Mutating a nanobody against ribosomal protein bS6

The target is small ribosomal subunit protein bS6 from Azobacteroides pseudotrichonymphae genomovar. CFP2.

Target sequence: MNNYEAVFILTPVLSDEQVKETVNKFKDILIAEEAEIINEENWGLRKLSYPIQRKTTGFYFLLEFKSDSTIISKLETQFRRDEKVLRFLTFRQNKVFMEYALKRRNKLKETK

Starting nanobody, numbered sequentially along the chain: DVQLVESGGGLVQPGGSLRLSCAASGGTFSDFLMGWFRQAPGKEREFIGAIIVLVGYTYYAVSEKGRFTISRDNSKNTLYLQMNSLRPEDTAVYYCAAIVYGGTLSTVDGYDYWGQGTLVTVSS

Here is the predicted structure of the unmutated complex.
């Protein structure tokens, strides 16, 4: 069991309900593989540094979860197959990154 | 397609600092994430850290806590690695790398493009 972080960017041409549905789909995939979801961060609609598929904005999400390493390839496959996902990244956290992630979560709470 | 060129390597004394640069050029510069690796003589290529270009969010390897800082100048498509408090153990060839579409951050196989490297030597 390892700690992971997944970041993904969704196309801006989605309703709020479609965004929720898409994020829940990936969370459900993780839960079905017995992952433990630790944190979800909705960074909202963000300007992209460069256009992707002619889009200049995208919805930015981060999931933190604990899982077996075999789940990562399954999650990445689902990201690649979903047309709504513009970009994604997975990352195995270590102790230092988990501490950084905790600081990030606390900082986001303070700004709201 | 994409070319990554590292610069700024050289000889430095223990305790010193260096700033490495990685310039991206070629066709389109659409990298999602850029990162730094290094390879010491006789060792495997080691992840240092990376930045998600879009938002400036950074990740660092444990061994580099507090000494190295990654930043990017979006207007110049240039990635930087500021290395402080250098030690002889930091002697290595330093590589810049990029992920364009998606992948796993801390492994060599996760990156689509690589620079040719710049040598950093830390010795008295």
């Amino acid at each position: 069991m390892n700690n992971y972080e997944a970041v993904f960017i969704l196309t801006p041409v989605l309703s709020d309900e479609q965004v929720k549905e898409t994020v829940n789909k990936f969370k459900d995939i993780l839960i079905a593989e017995e992952a433990e979801i630790i944190n979800e961060e909705n960074w909202g609609l963000r300007k992209l540094s460069y256009p992707i598929q002619r889009k200049t904005t995208g919805f930015y999400f981060l999931l933190e979860f604990k899982s077996d390493s075999t789940i990562i390839s399954k999650l990445e496959t689902q990201f690649r197959r979903d047309e709504k996902v513009l970009r994604f990244l997975t990352f195995r956290q270590n102790k230092v990154f988990m501490e950084y992630a905790l600081k990030r979560r606390n900082k986001l709470k303070e700004t709201k | 397609d994409v070319q990554l060129v590292e610069s700024g390597g050289g000889l430095v004394q223990p305790g010193g600092s260096l700033r490495l640069s990685c310039a991206a050029s070629g066709g389109t510069f659409s990298d999602f994430l850029m990162g730094w690796f290094r390879q010491a003589p006789g060792k495997e290529r080691e992840f240092i850290g990376a930045i998600i270009v879009l938002v400036g969010y950074t990740y660092y390897a444990v061994s580099e806590k507090g000494r190295f800082t990654i930043s990017r100048d979006n207007s110049k498509n240039t990635l930087y690695l500021q290395m402080n408090s250098l030690r002889p153990e930091d002697t290595a060839v330093y590589y810049c790398a990029a992920i364009v579409y998606g992948g796993t951050l801390s492994t060599v196989d996760g990156y689509d493009y690589w620079g040719q490297g710049t040598l950093v030597t830390v010795s008295s």

All structures here are computed rather than measured, so read every binding outcome as a prediction.

1. The starting design is the first template, the best design so far. Its CDR3 residue T104 hydrogen-bonds to the target's E76 and T90. The T104->S variant is predicted to be a weaker binder and cannot be placed reliably on the target. Serine keeps the hydroxyl but lacks threonine's methyl group, which may help steady the loop in this template.

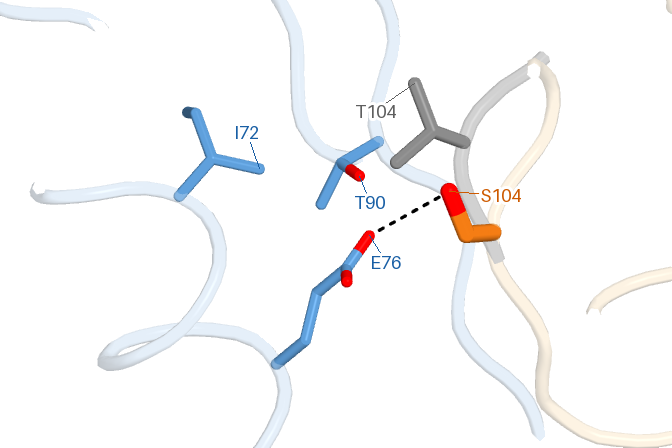
T104->S, with the old side chain gray, the new one orange, and target residues I72, E76 and T90 blue. Dashes in these pictures mark polar contacts in a single prediction; the discussion ignores those that don't recur across predictions.

2. L33->W enlarges a CDR1 leucine that rests against the target's L89. The modelled grip is looser than before, so leucine stays. No dependable binding geometry emerges, but the double ring of tryptophan may be too bulky here.

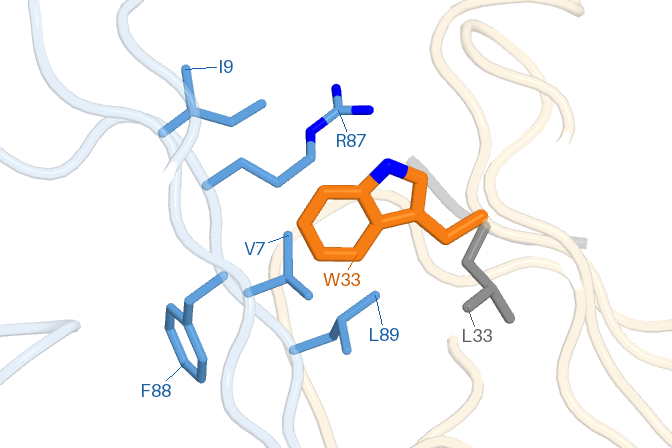
L33->W beside target residues V7, I9, R87, F88 and L89.

3. D31->I replaces a CDR1 aspartate that only grazes the target's Y50. The variant behaves as an improved binder in the prediction and becomes the template. The I31 backbone hydrogen-bonds to Y50, and binder Y101 bonds to the backbone of target V85. Binder L54 and V55 lose contact with target Y60 and W43, respectively. Since the bond at 31 uses the backbone, the benefit may come from removing a charge or shifting the loop.

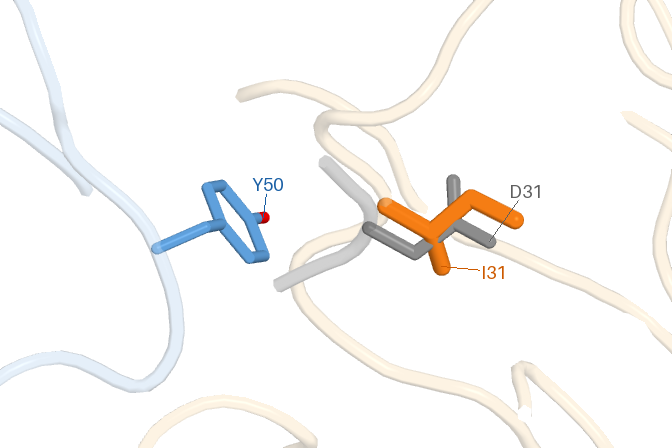
D31->I beside target Y50.

4. F29->S removes a CDR1 ring that makes only glancing contact with target Y50. The result is a weaker predicted hit than the template, with no trustworthy placement, and is dropped. So little contact hardly explains the loss; the phenylalanine may instead support the fold of CDR1.

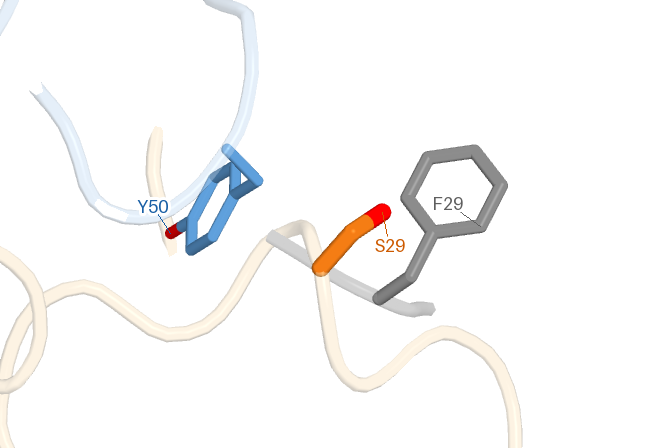
F29->S, laid onto the earlier design's pose, near target Y50.

5. S106->I puts a branched hydrocarbon where a CDR3 serine lies against target F91. Predicted binding is judged worse, and serine stays. The complex is too uncertain to read contacts from, though isoleucine may crowd a spot suited to a small residue.

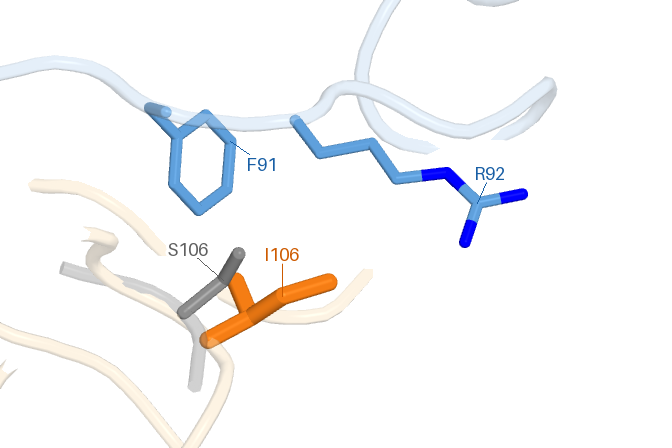
S106->I, laid onto the earlier design's pose, near target F91 and R92.

6. L54->D changes a CDR2 leucine that touches the target loop at L48, S49 and Y50 and bonds to S49 through its own backbone. The prediction comes out far better, making this the template. D54 still touches L48 and S49 and hydrogen-bonds to both the backbone and side chain of S49. The backbone of binder A61 also gains a bond to target N94. The carboxylate probably suits this loop because it accepts hydrogen bonds that a leucine side chain cannot.

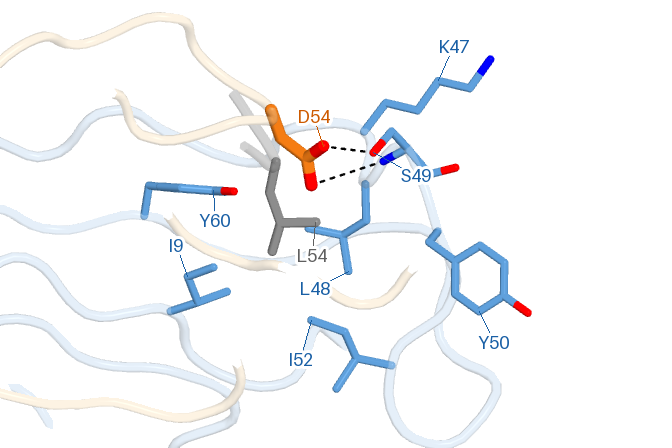
L54->D with target residues including L48, S49, Y50 and Y60.

7. T104->S returns on the current template, where threonine still bonds to target E76 and T90. This time the variant is a stronger predicted binder and is carried forward. S104 bonds to E76 through its backbone, while binder L105 and S106 gain contact with target T90 and F91, respectively. With I31 and D54 present, the smaller residue may let CDR3 settle closer. Compare round 1: one mutation can have opposite effects in different backgrounds.

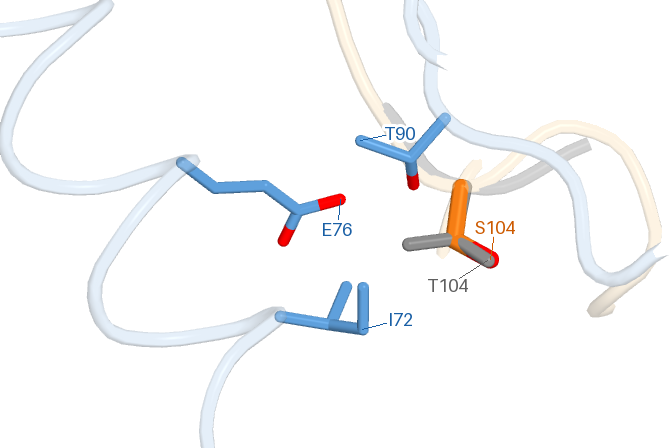
T104->S beside target I72, E76 and T90.

8. Y59->W alters a CDR2 tyrosine that hydrogen-bonds to target E5 and lies against E5, F91 and F97. The computed grip is looser, so tyrosine stays. W59 keeps the bond and both aromatic neighbours, trading its packing against E5 for target V7 and L89, and binder V55 regains target W43. These contacts do not explain the decline.

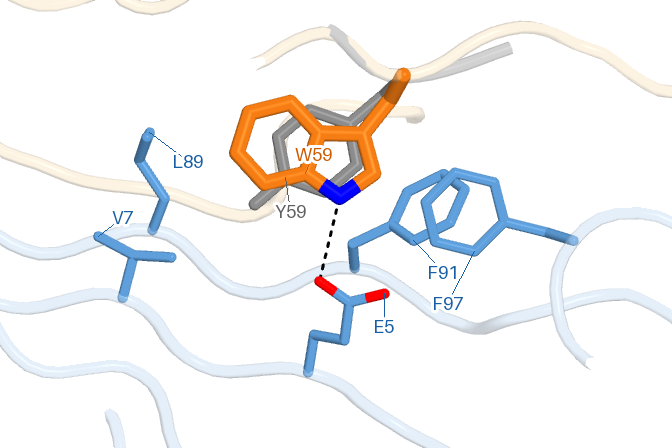
Y59->W among target E5, V7, L89, F91 and F97.

9. This round pairs I52->L in CDR2 with G103->Y in CDR3. Binder I52 touches target V7 and L89, while G103 makes backbone-to-backbone hydrogen bonds with target F88 and T90. The variant is modelled as a compromised binder and is set aside. L52 keeps the same partners. Y103 touches target E76 and F88 and bonds to R80, but of the backbone bonds only that to T90 survives. Binder Y59 loses target E5 as Y57 gains packing there, and binder F32 loses F88. Disturbed pairing with the target strand is a plausible cause, though neither mutation is tested alone.

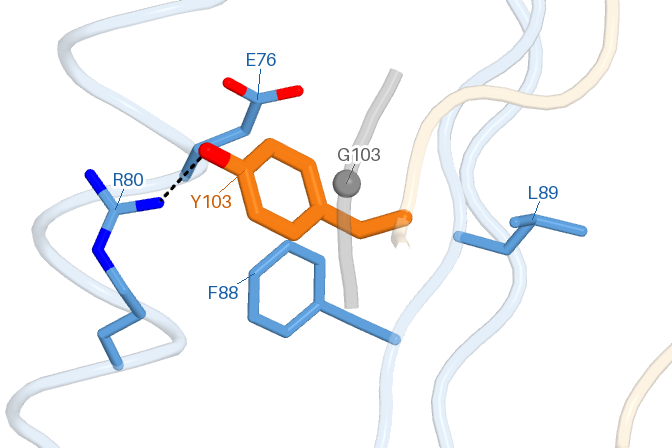
G103->Y beside target E76, R80, F88 and L89.

10. F32->L in CDR1 comes with Y57->R in CDR2. F32 contacts target I9, R87, F88 and L89; Y57 bonds to target E5 and R104 and lies against W43, L62, F97 and R104. The pair gives a stronger predicted hit and becomes the template. L32 keeps R87 and L89. R57 forms a salt bridge with E5 and touches W43, as binder V55 now does too, while binder G102 loses its backbone bond to target R80. The salt bridge may outweigh having the positive R104 near R57, but the credit belongs to the pair.

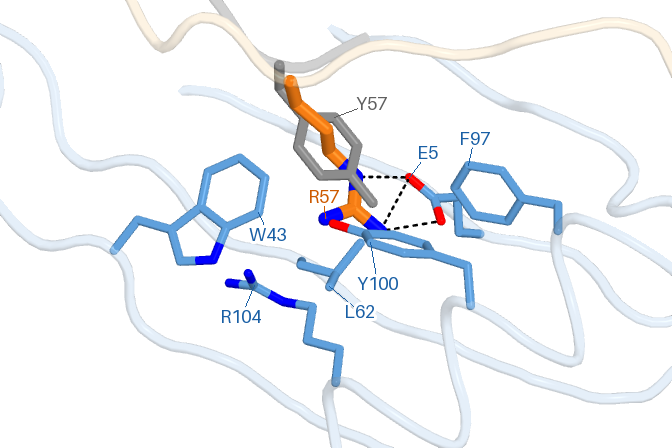
Y57->R with target residues including E5, W43 and R104.

11. L33->E puts a charge on the CDR1 position that contacts target L89. Predicted binding is judged far worse, and leucine stays. E33 still reaches L89, but binder S104 loses its bond to target E76, and L105 its packing against T90. Burying a carboxylate against a hydrophobic side chain is probably costly.

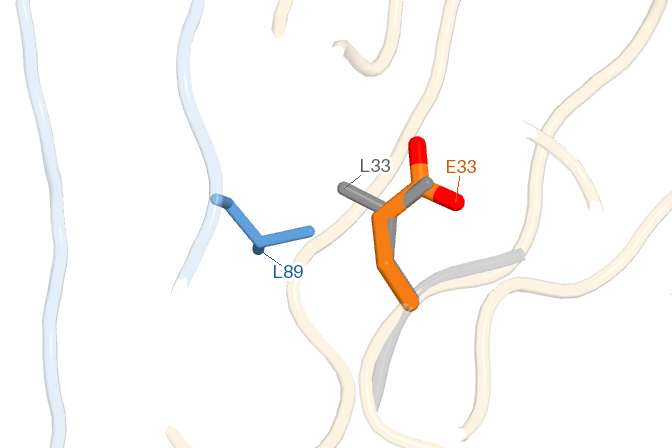
L33->E beside target L89.

12. Y101->R and G102->D change neighbours in CDR3. Y101 only brushes target L86, R87 and F88, and G102 is similarly loose against R80 and F88. The prediction comes out worse, leaving the template unchanged. R101 skims R87 and F88, while D102 touches F88 and forms a salt bridge with R80. Binder S104 loses its bond to target E76. Losing glycine's flexibility, or placing a positive charge near R87, may cost more than the salt bridge returns.

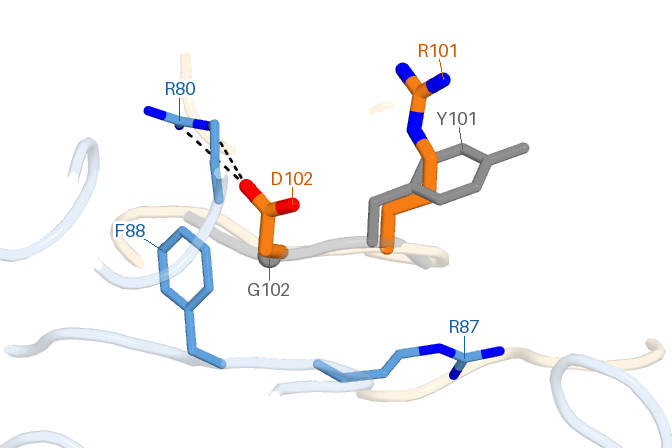
Y101->R and G102->D beside target R80, R87 and F88.

13. Y101->P changes that lightly touching CDR3 tyrosine alone. The variant is predicted to be a far weaker binder, has no reliable bound arrangement, and is dropped. Proline restricts the backbone and removes its amide hydrogen, which may distort the stretch of CDR3 that follows the target strand.

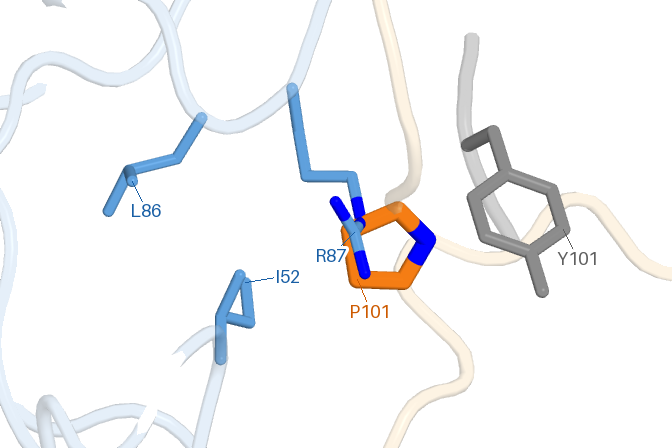
Y101->P, laid onto the earlier design's pose, near target I52, L86 and R87.

14. L33->F offers target L89 an aromatic ring in place of the CDR1 leucine. The expected grip is about as tight as before, so the template stands. F33 reaches target R87, F88 and L89. Binder F47 gains target F91, and Y101 gains R80 and a bond to the V85 backbone. However, binder L32 and I99 lose L89, and L105 loses its packing against T90. Gains and losses appear to cancel.

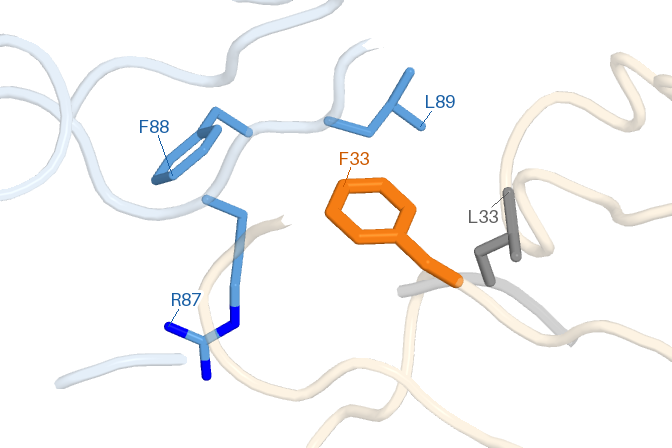
L33->F beside target R87, F88 and L89.

15. R57->W in CDR2 is combined with G102->V in CDR3. R57 pairs with target E5 and touches W43, while G102 lies at the fringe of target R80 and F88. The variant is modelled as a severely compromised binder, with no credible placement, and is not kept. Losing the salt bridge, stiffening CDR3, or both could be responsible.

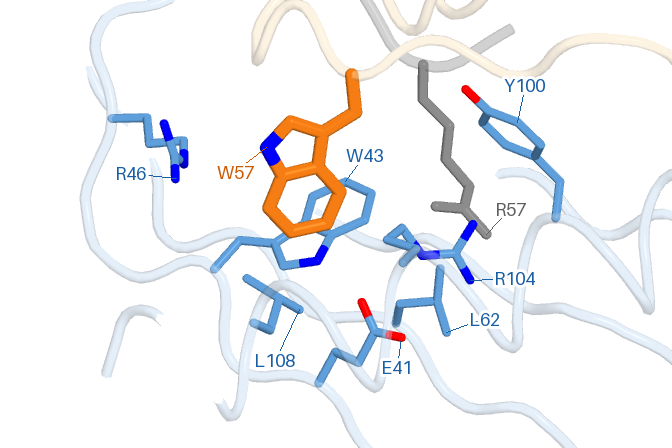
R57->W, laid onto the earlier design's pose, with target residues including W43, L62 and R104.

16. I31->F changes a CDR1 residue that has no consistent target contact in this template. The predicted hit is comparable to the template, and isoleucine stays. F31 likewise finds no steady partner, although binder Y101 gains contact with target R80. This fits the idea that round 3 owed little to side-chain packing.

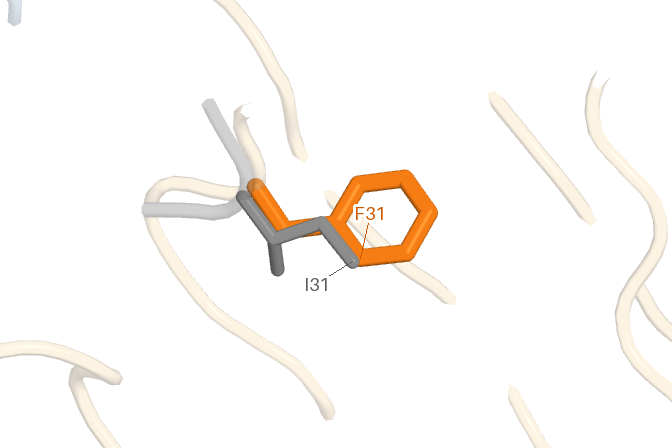
I31->F, with no target residue close enough to draw.

The best design is the template from round 10. It carries D31->I, F32->L, L54->D, Y57->R and T104->S, has a confidently modelled interface, and is predicted to bind far better than the start.

Final sequence: DVQLVESGGGLVQPGGSLRLSCAASGGTFSILLMGWFRQAPGKEREFIGAIIVDVGRTYYAVSEKGRFTISRDNSKNTLYLQMNSLRPEDTAVYYCAAIVYGGSLSTVDGYDYWGQGTLVTVSS

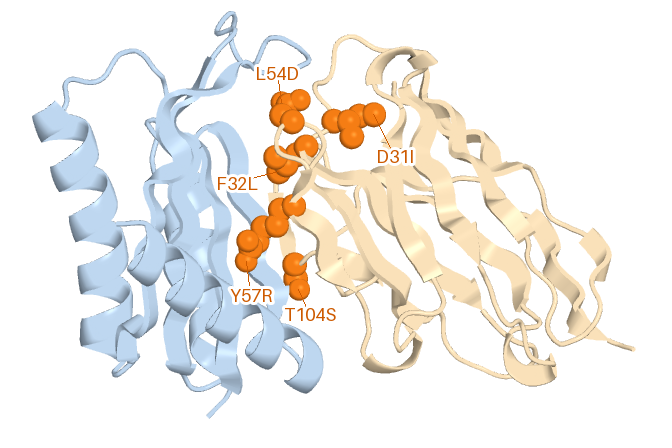
The final complex, with the target pale blue, the binder pale orange, and side chains that differ from the start as orange spheres.

The predictions favor a binder whose CDR3 backbone follows the target strand, with V100, G103 and L105 hydrogen-bonding to target R87, F88 and T90. They favor keeping Y101 and small residues at binder positions 102, 103 and 106, although the glycines are only changed in paired mutations. Serine is preferred at 104 in the background containing I31 and D54. Target L89 calls for hydrophobic neighbours, supplied by binder L32, L33, I52, I99 and L105, with leucine or phenylalanine serving at 33.

In CDR2, the predictions favor aspartate at 54 to bond with target S49, and tyrosine at 59 against target E5, F91 and F97. Arginine at 57, tested together with leucine at 32, complements E5. They disfavor glutamate at 33, tryptophan at 33 or 59, proline at 101, and serine in place of F29, whose ring seems to matter despite scarcely meeting the target.